Antibody Fv variants against a bacterial GIY-YIG domain-containing protein

The target is a bacterial GIY-YIG domain-containing protein: MFFVHVLKSDKDNRTYVGYTNNLQNRLEKHNSGQVKSTKHRRPLILIFYEEFNTSAEARKRELYWKNGGGRRKLRGMLYNQVQGD

The starting Fv, numbered sequentially along each chain: VH: EVQLLESGGGLVQPGGSLRLSCAASGFTFSNANMSWVRQAPGKGLEWVSSIDVIRGNTYYADSVKGRFTISRDNSKNTLYLQMNSLRAEDTAVYYCARQGLVFKPNRLALDVWGQGTTVTVSS VL: QAVLTQPASLSASPGASASLTCTLRSGINVAYYKIYWYQQKPGSPPQYLLRYYSDSSKQQGSGVPSRFSGSKDASANAGILLISGLQSEDEADYYCMILIVLLMVFGGGTKLTVL

Computed backbone of the complex, before any changes:
Amino acid sequence: MFFVHVLKSDKDNRTYVGYTNNLQNRLEKHNSGQVKSTKHRRPLILIFYEEFNTSAEARKRELYWKNGGGRRKLRGMLYNQVQGD
Amino acid sequence: EVQLLESGGGLVQPGGSLRLSCAASGFTFSNANMSWVRQAPGKGLEWVSSIDVIRGNTYYADSVKGRFTISRDNSKNTLYLQMNSLRAEDTAVYYCARQGLVFKPNRLALDVWGQGTTVTVSS
Amino acid sequence: QAVLTQPASLSASPGASASLTCTLRSGINVAYYKIYWYQQKPGSPPQYLLRYYSDSSKQQGSGVPSRFSGSKDASANAGILLISGLQSEDEADYYCMILIVLLMVFGGGTKLTVL
């Protein structure tokens, strides 16, 4: 089982997208400073995840959230929550 | 003001079913993750279940997995907990709580609580 | 064993300070988690007090007096709730909580008595 996960940084209020086969272990690595790209953005919290049977499917979905339409959708979610509050 | 109001508690026999409701007001319900937390008489707080807003992912404590189902209806600003196969150890006050608005900076976990609704499972 | 351990009870005098501990199980490092604190008085729902991750990442709950503060003791692997200038209304049960990726976990609670 593979997971695409979207995290949010409490420090900069921006998202991080990645994939893993172990959500708990991966979030612990982020928050212990073992991931270069998020080390200075800690703490990070899970916003949501998506499950896939194969790493190829997960990698494709990770790229969707990182780029193009998926990235615009994440930005829209952030904007709507600010406005709806 | 932000308010949460639970209802649907009562007396039920072991093996029975009950559905709890939590009416929310004063905030954008569709933007908030929500949780159920229970407290048995004279005991501590126990997390029961949560539901996220983005994907509708649901999470359950091991003690209730397969028996309880959390759900939400954003059009009614209402959170639900369907409880099946009830046991004596499910006797508790059940609180509805807001886990926080997902994309708001520095939002808190369980920052708003309802008054609770009492479930008694007894033969 | 339990993920979070709190002493069952603690007593302190009015005007003194109380230091309430929330110890994480071996293998779960307190440095990596936000520690949330709740107060509960008899017959009432819990009330959010504060959360603490670090001195640069913490938050006081709305209307919570500044005499309530959070910290961590890394050598004890524990979150700490400090209540200074104790008042009789501080007599209550106090719970800590952490968010683990898929789960919320509460401590067993500490009954604080103000004598």

All structures and effects on binding here are computed, not measured.

1. The edit is Y to H at light-chain position 32, in CDR-L1. The starting Fv has no reliable pose on the target, so the tyrosine's partners are unknown. Bearing this substitution, the binder is predicted to bind less strongly. The variant cannot be placed either, leaving no contacts to explain the drop. The starting Fv remains the working design.

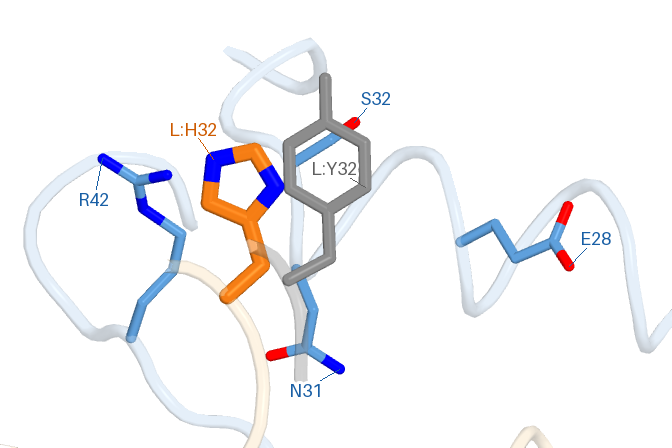
Y to H at light-chain position 32, with the old side chain gray, the new one orange, and target E28, N31, S32 and R42 blue. Dashes in these pictures mark polar contacts in a single prediction; some don't hold up in repeat predictions, and the text doesn't count them.

2. This step pairs I to M at heavy-chain position 54 (CDR-H2) with F to I at heavy-chain position 103 (CDR-H3), neither with known contacts. Set against the working design, the variant has inferior predicted binding. Its pose is also uncertain. Both positions stay hydrophobic, so side-chain shape may matter at one or both. Neither edit is kept.

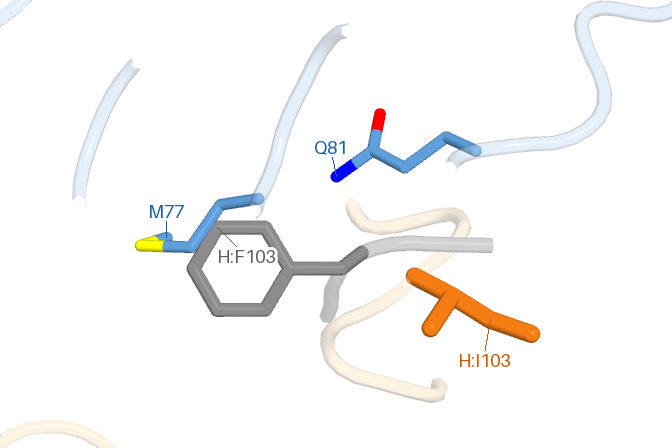
F to I at heavy-chain position 103 near target M77 and Q81, with the old binder laid onto the new pose.

3. Next is N to T at heavy-chain position 57, a CDR-H2 residue whose partners are likewise unresolved. As long as this edit is included, the binder is expected to underperform the working design. Threonine replaces an amide with a branched, hydroxyl-bearing side chain, but without a dependable pose the cause stays open. The asparagine stays.

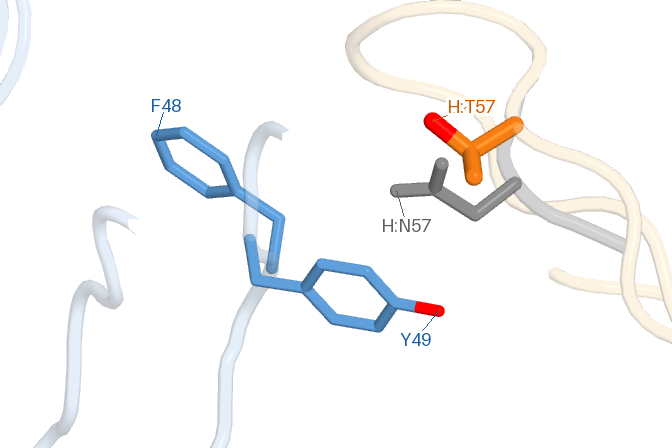
N to T at heavy-chain position 57, beside target F48 and Y49.

4. In CDR-H3, the edit is R to F at heavy-chain position 107, where the arginine has no assignable contacts. For this mutant, predicted binding is enhanced. The complex now has a credible pose, with the phenylalanine against target K8 and I45. A neutral ring probably suits the isoleucine and the lysine's hydrocarbon stem, whereas arginine would bring a second positive charge. The edit joins the working design.

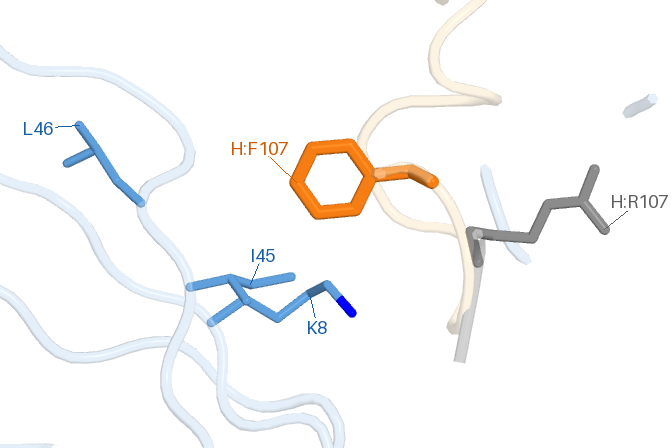
R to F at heavy-chain position 107, with target K8, I45 and L46.

5. This step combines N to H at heavy-chain position 31 (CDR-H1) with L to Q at heavy-chain position 101 (CDR-H3). Both old residues rest on target Q81. So, variant versus working design: they are predicted to bind about the same. The histidine touches target N80 and Q81 and makes a backbone hydrogen bond to Q81, while the new glutamine only grazes that residue. A gain and a loss may cancel, or neither may matter much. The working design stands.

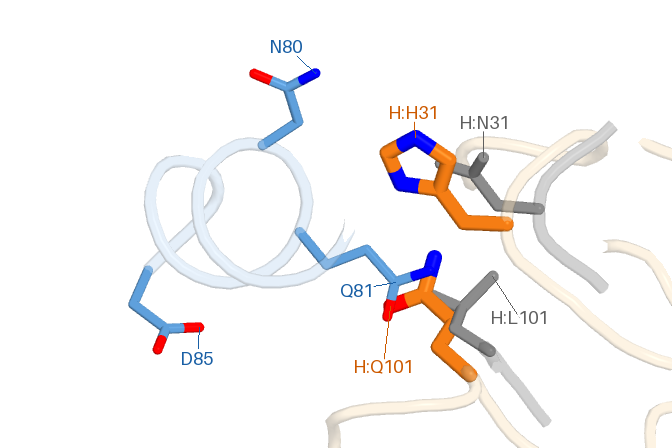
N to H at heavy-chain position 31 and L to Q at 101, with target N80, Q81 and D85.

6. The edits are Y to T at heavy-chain position 59 (CDR-H2) and Y to D at light-chain position 53 (CDR-L2). The first tyrosine lies against target Y49, the second against target R42 and P43. With these substitutions, the binder is predicted to bind far less strongly. It no longer has a reliable pose. Aspartate might seem a good partner for target R42, but losing the packing surface of one or both rings probably outweighs any attraction. Both tyrosines stay.

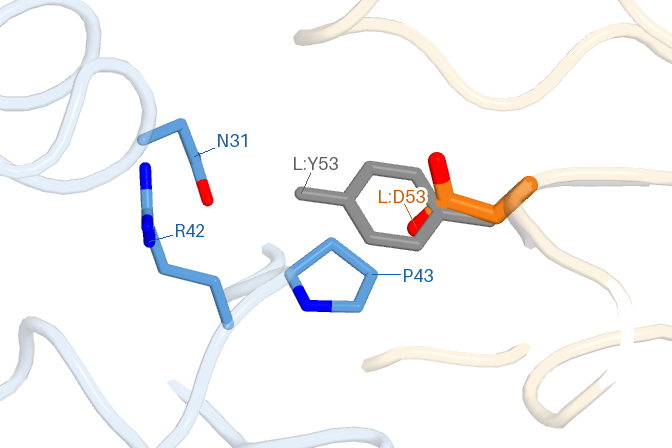
Y to D at light-chain position 53, laid onto the earlier pose near target N31, R42 and P43.

7. Here R to L at heavy-chain position 55 (CDR-H2) comes with Y to T at light-chain position 33 (CDR-L1). The arginine touches target F48 and forms a salt bridge with E50, close to the target's positive R61; the tyrosine has no consistent contact. Compared with the working design, the variant's computed binding is far superior.

   The leucine sits against target F48, E50 and W65, while the threonine makes no lasting contact. Elsewhere, heavy-chain I54 gains a backbone hydrogen bond to target K73, heavy-chain F107 reaches target I47, and light-chain S57 hydrogen-bonds to target D10, though light-chain K34 leaves target P43. Better packing on aromatics and less repulsion plausibly repay the lost salt bridge, but the two edits cannot be separated. Both carry forward.

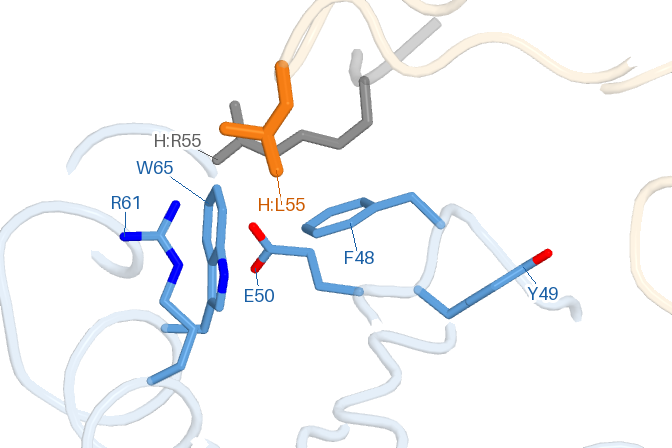
R to L at heavy-chain position 55, with target F48, E50, R61 and W65.

8. The edits are F to D at heavy-chain position 103 and L to I at light-chain position 102 (CDR-L3). The phenylalanine nestles among target K8, N13, T15, M77, L78 and Q81, and the leucine touches target L46 and Y49. As long as this pair is included, the binder is expected to fall far behind the working design. The aspartate keeps only a backbone hydrogen bond to target Q81, and the isoleucine loses target Y49. A short, charged side chain is probably a poor filling for that partly hydrophobic pocket, though either edit may contribute. Both are dropped.

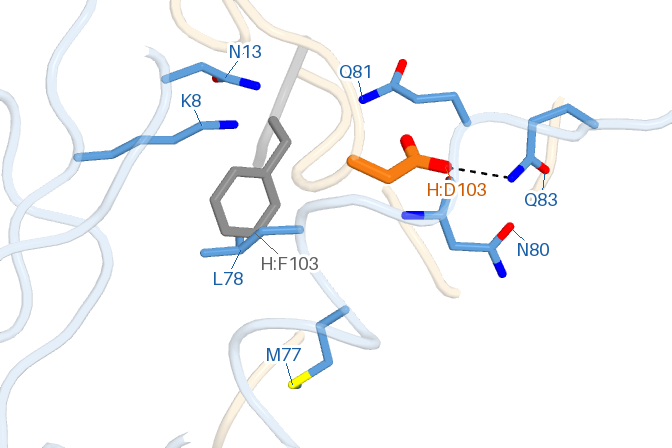
F to D at heavy-chain position 103, with target K8, N13, M77, L78 and Q81.

9. This step makes N to W at heavy-chain position 31 and V to Y at light-chain position 101 (CDR-L3). The asparagine now only brushes target Q81, while the valine fits against target L23, Q24 and Y49. For this mutant, predicted binding is greatly diminished. No trustworthy pose remains. Both replacements are much larger, so crowding is possible, but there are no contacts to confirm it. Neither is kept.

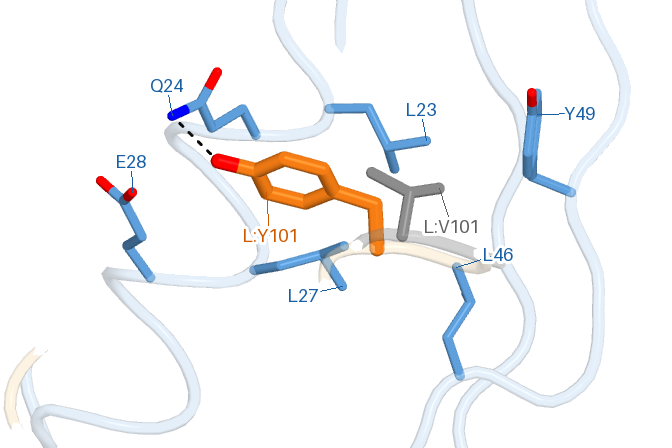
V to Y at light-chain position 101, with target L23, Q24, L27, L46 and Y49.

10. Within CDR-H3, the edits are V to Y at heavy-chain position 102 and K to R at heavy-chain position 104. The valine contacts target I47 and M77, the lysine forms a salt bridge with target D85, and both hydrogen-bond to target K8 and Q81. So, against the working design, the variant's modelled binding is much weaker. Both new residues lose the backbone bond to target K8, and the arginine touches target V82 and D85 without a salt bridge. Neighboring heavy-chain F103 also loses its bond to target Q81, suggesting that extra bulk displaces the loop. The working design is unchanged.

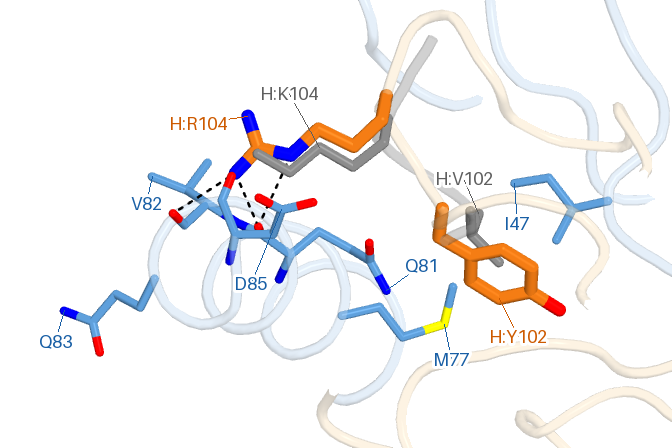
V to Y at heavy-chain position 102 and K to R at 104, with target I47, M77, Q81, V82 and D85.

11. The edit is I to W at heavy-chain position 54. The isoleucine lies against target F48, W65 and M77, with its backbone bonded to target K73. Bearing tryptophan, the binder is predicted to bind far less strongly. The ring reaches target I47 and keeps F48 and M77, but loses W65 and the K73 bond. Heavy-chain V102 and F103 shed contacts too, so the larger residue seems to disturb CDR-H3 as well as its own site. The isoleucine stays.

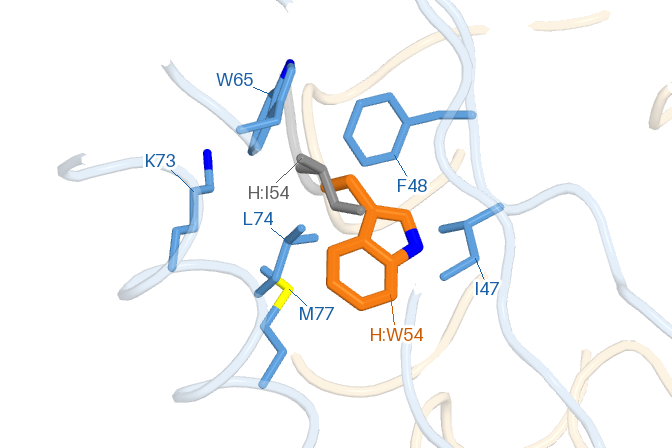
I to W at heavy-chain position 54, with target I47, F48, W65, K73 and M77.

12. Next come K to T at heavy-chain position 104 and L to Y at light-chain position 102. The lysine bonds with target K8, Q81 and D85, and the leucine touches target L46 and Y49. Set against the working design, the variant is far inferior in predicted binding. The threonine merely skims target K8, and the tyrosine keeps only target Y49. Lost polar links, poorer CDR-L3 packing or both are likely responsible, despite new hydrogen bonds from heavy-chain N31. Both edits are discarded.

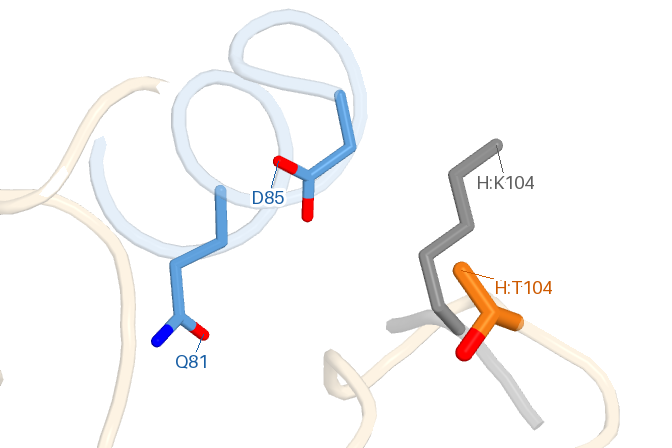
K to T at heavy-chain position 104, near target Q81 and D85.

13. The edits are L to G at heavy-chain position 101 and V to L at heavy-chain position 102. The old leucine rests on target Q81; the valine touches target I47 and M77, with backbone bonds to K8 and Q81. With both included, the binder is expected to underperform the working design by a wide margin. Glycine scarcely reaches target Q81, the new leucine loses target M77 and K8, and heavy-chain K104 loses its salt bridge. Added flexibility or the longer side chain may shift the loop. Neither edit carries forward.

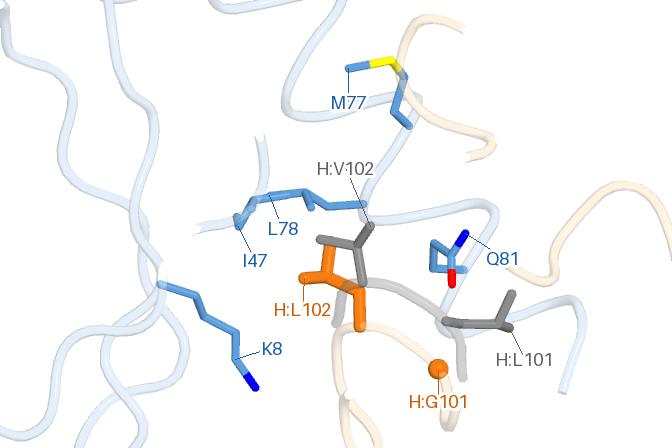
L to G at heavy-chain position 101 and V to L at 102, with target K8, I47, M77 and Q81.

14. This step pairs F to M at heavy-chain position 107 with Y to Q at light-chain position 53. The phenylalanine covers target I45 and I47, and the tyrosine lies on target P43. For this mutant, computed binding is sharply diminished. The pose becomes uncertain, so new contacts cannot be assigned. Each edit trades a flat ring for a flexible chain, which may pack less well. Both rings stay.

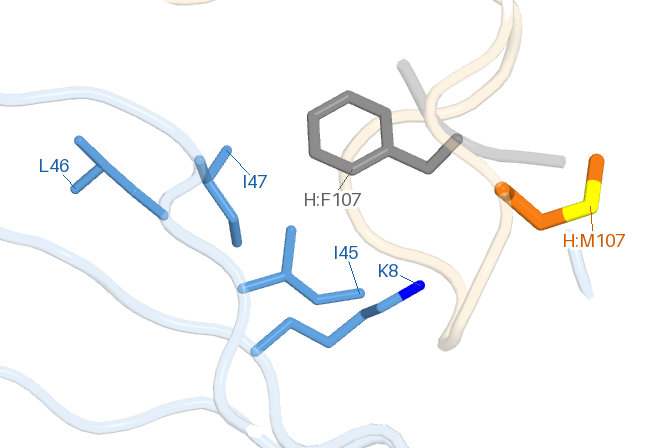
F to M at heavy-chain position 107, laid onto the earlier pose near target K8, I45, L46 and I47.

15. The edits are A to Y at heavy-chain position 32 (CDR-H1) and K to F at light-chain position 34 (CDR-L1). The alanine has no regular partner, while the lysine touches target I45 and forms a salt bridge with target D10. So, variant versus working design: the variant is predicted to bind tighter. The phenylalanine spans target P43 and I45, and light-chain Y32 gains contact with target E28. Hydrophobic packing may be worth more here than the salt bridge, although the new heavy-chain tyrosine could help indirectly without steadily touching the target. Both edits enter the working design.

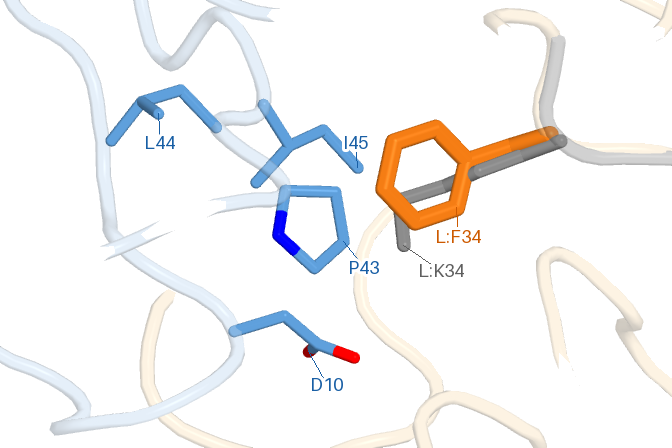
K to F at light-chain position 34, with target D10, P43, L44 and I45.

16. Here L to H at heavy-chain position 55 accompanies F to L at heavy-chain position 103. The old leucine contacts target F48, E50 and W65, and the phenylalanine occupies the pocket described in step 8. Bearing these substitutions, the binder is predicted to bind less strongly. Histidine keeps the same neighbors and adds a hydrogen bond to target E50, but the new leucine packs only against target L78 and V82, retaining the backbone bond to N13. An underfilled pocket is a plausible cause, though heavy-chain I54, next to the histidine, also loses target W65 and K73. Neither edit is kept.

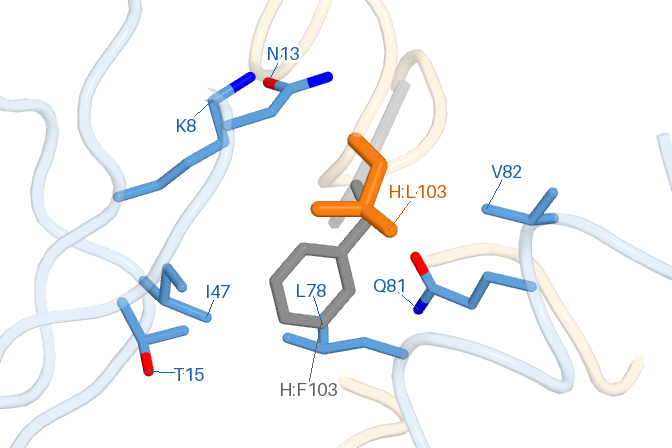
F to L at heavy-chain position 103, with target K8, N13, T15, L78, Q81 and V82.

17. The edits are F to Y at heavy-chain position 107 and R to K at light-chain position 51, in the framework. The phenylalanine sits on target I45 and I47, and the arginine forms a salt bridge with target D10. Set against the working design, the variant's predicted binding is essentially indistinguishable. Tyrosine keeps the packing and hydrogen-bonds to the backbone of target L46 and I47, while lysine loses the bridge and only grazes target I45. These effects may offset each other. The working design stays as it is.

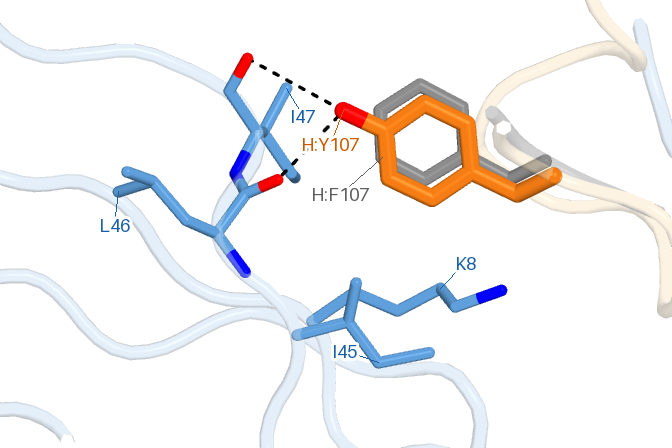
F to Y at heavy-chain position 107, with target K8, I45, L46 and I47.

The best design overall is the one from step 15, predicted to bind far better than the start: VH: EVQLLESGGGLVQPGGSLRLSCAASGFTFSNYNMSWVRQAPGKGLEWVSSIDVILGNTYYADSVKGRFTISRDNSKNTLYLQMNSLRAEDTAVYYCARQGLVFKPNFLALDVWGQGTTVTVSS VL: QAVLTQPASLSASPGASASLTCTLRSGINVAYTFIYWYQQKPGSPPQYLLRYYSDSSKQQGSGVPSRFSGSKDASANAGILLISGLQSEDEADYYCMILIVLLMVFGGGTKLTVL

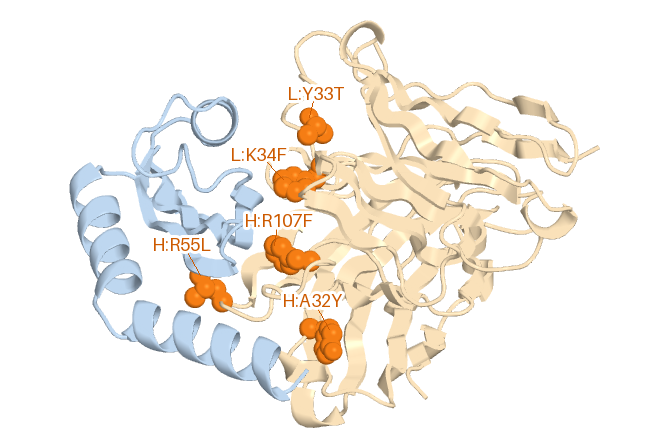
The whole final complex, with the target pale blue, the binder pale orange and side chains that differ from the start as orange spheres.

The predictions favor hydrophobic side chains along the target's P43 to Y49 stretch and at nearby W65. That means an aromatic ring at heavy-chain 107 and a compact isoleucine at heavy-chain 54, both supported by single edits. Paired edits also point to leucine at heavy-chain 55, phenylalanine at light-chain 34, tyrosines at heavy-chain 59 and light-chain 53, and the aliphatic light-chain V101 and L102.

In CDR-H3, they favor heavy-chain V102, F103 and K104, whose backbone bonds reach target K8, N13 and Q81 while the ring fills the pocket by M77 and L78. They also favor keeping heavy-chain N57, which in the final model bonds to the backbone of target Y49, and light-chain Y32, which lies against target E28, N31 and S32.

The predictions argue against arginine at heavy-chain 107 and probably 55, extra bulk at heavy-chain 54 and probably heavy-chain 102 and light-chain 101, and replacing contacting rings with small or flexible side chains. Preserving every salt bridge appears to matter less than a close fit that leaves the CDR-H3 backbone bonds intact.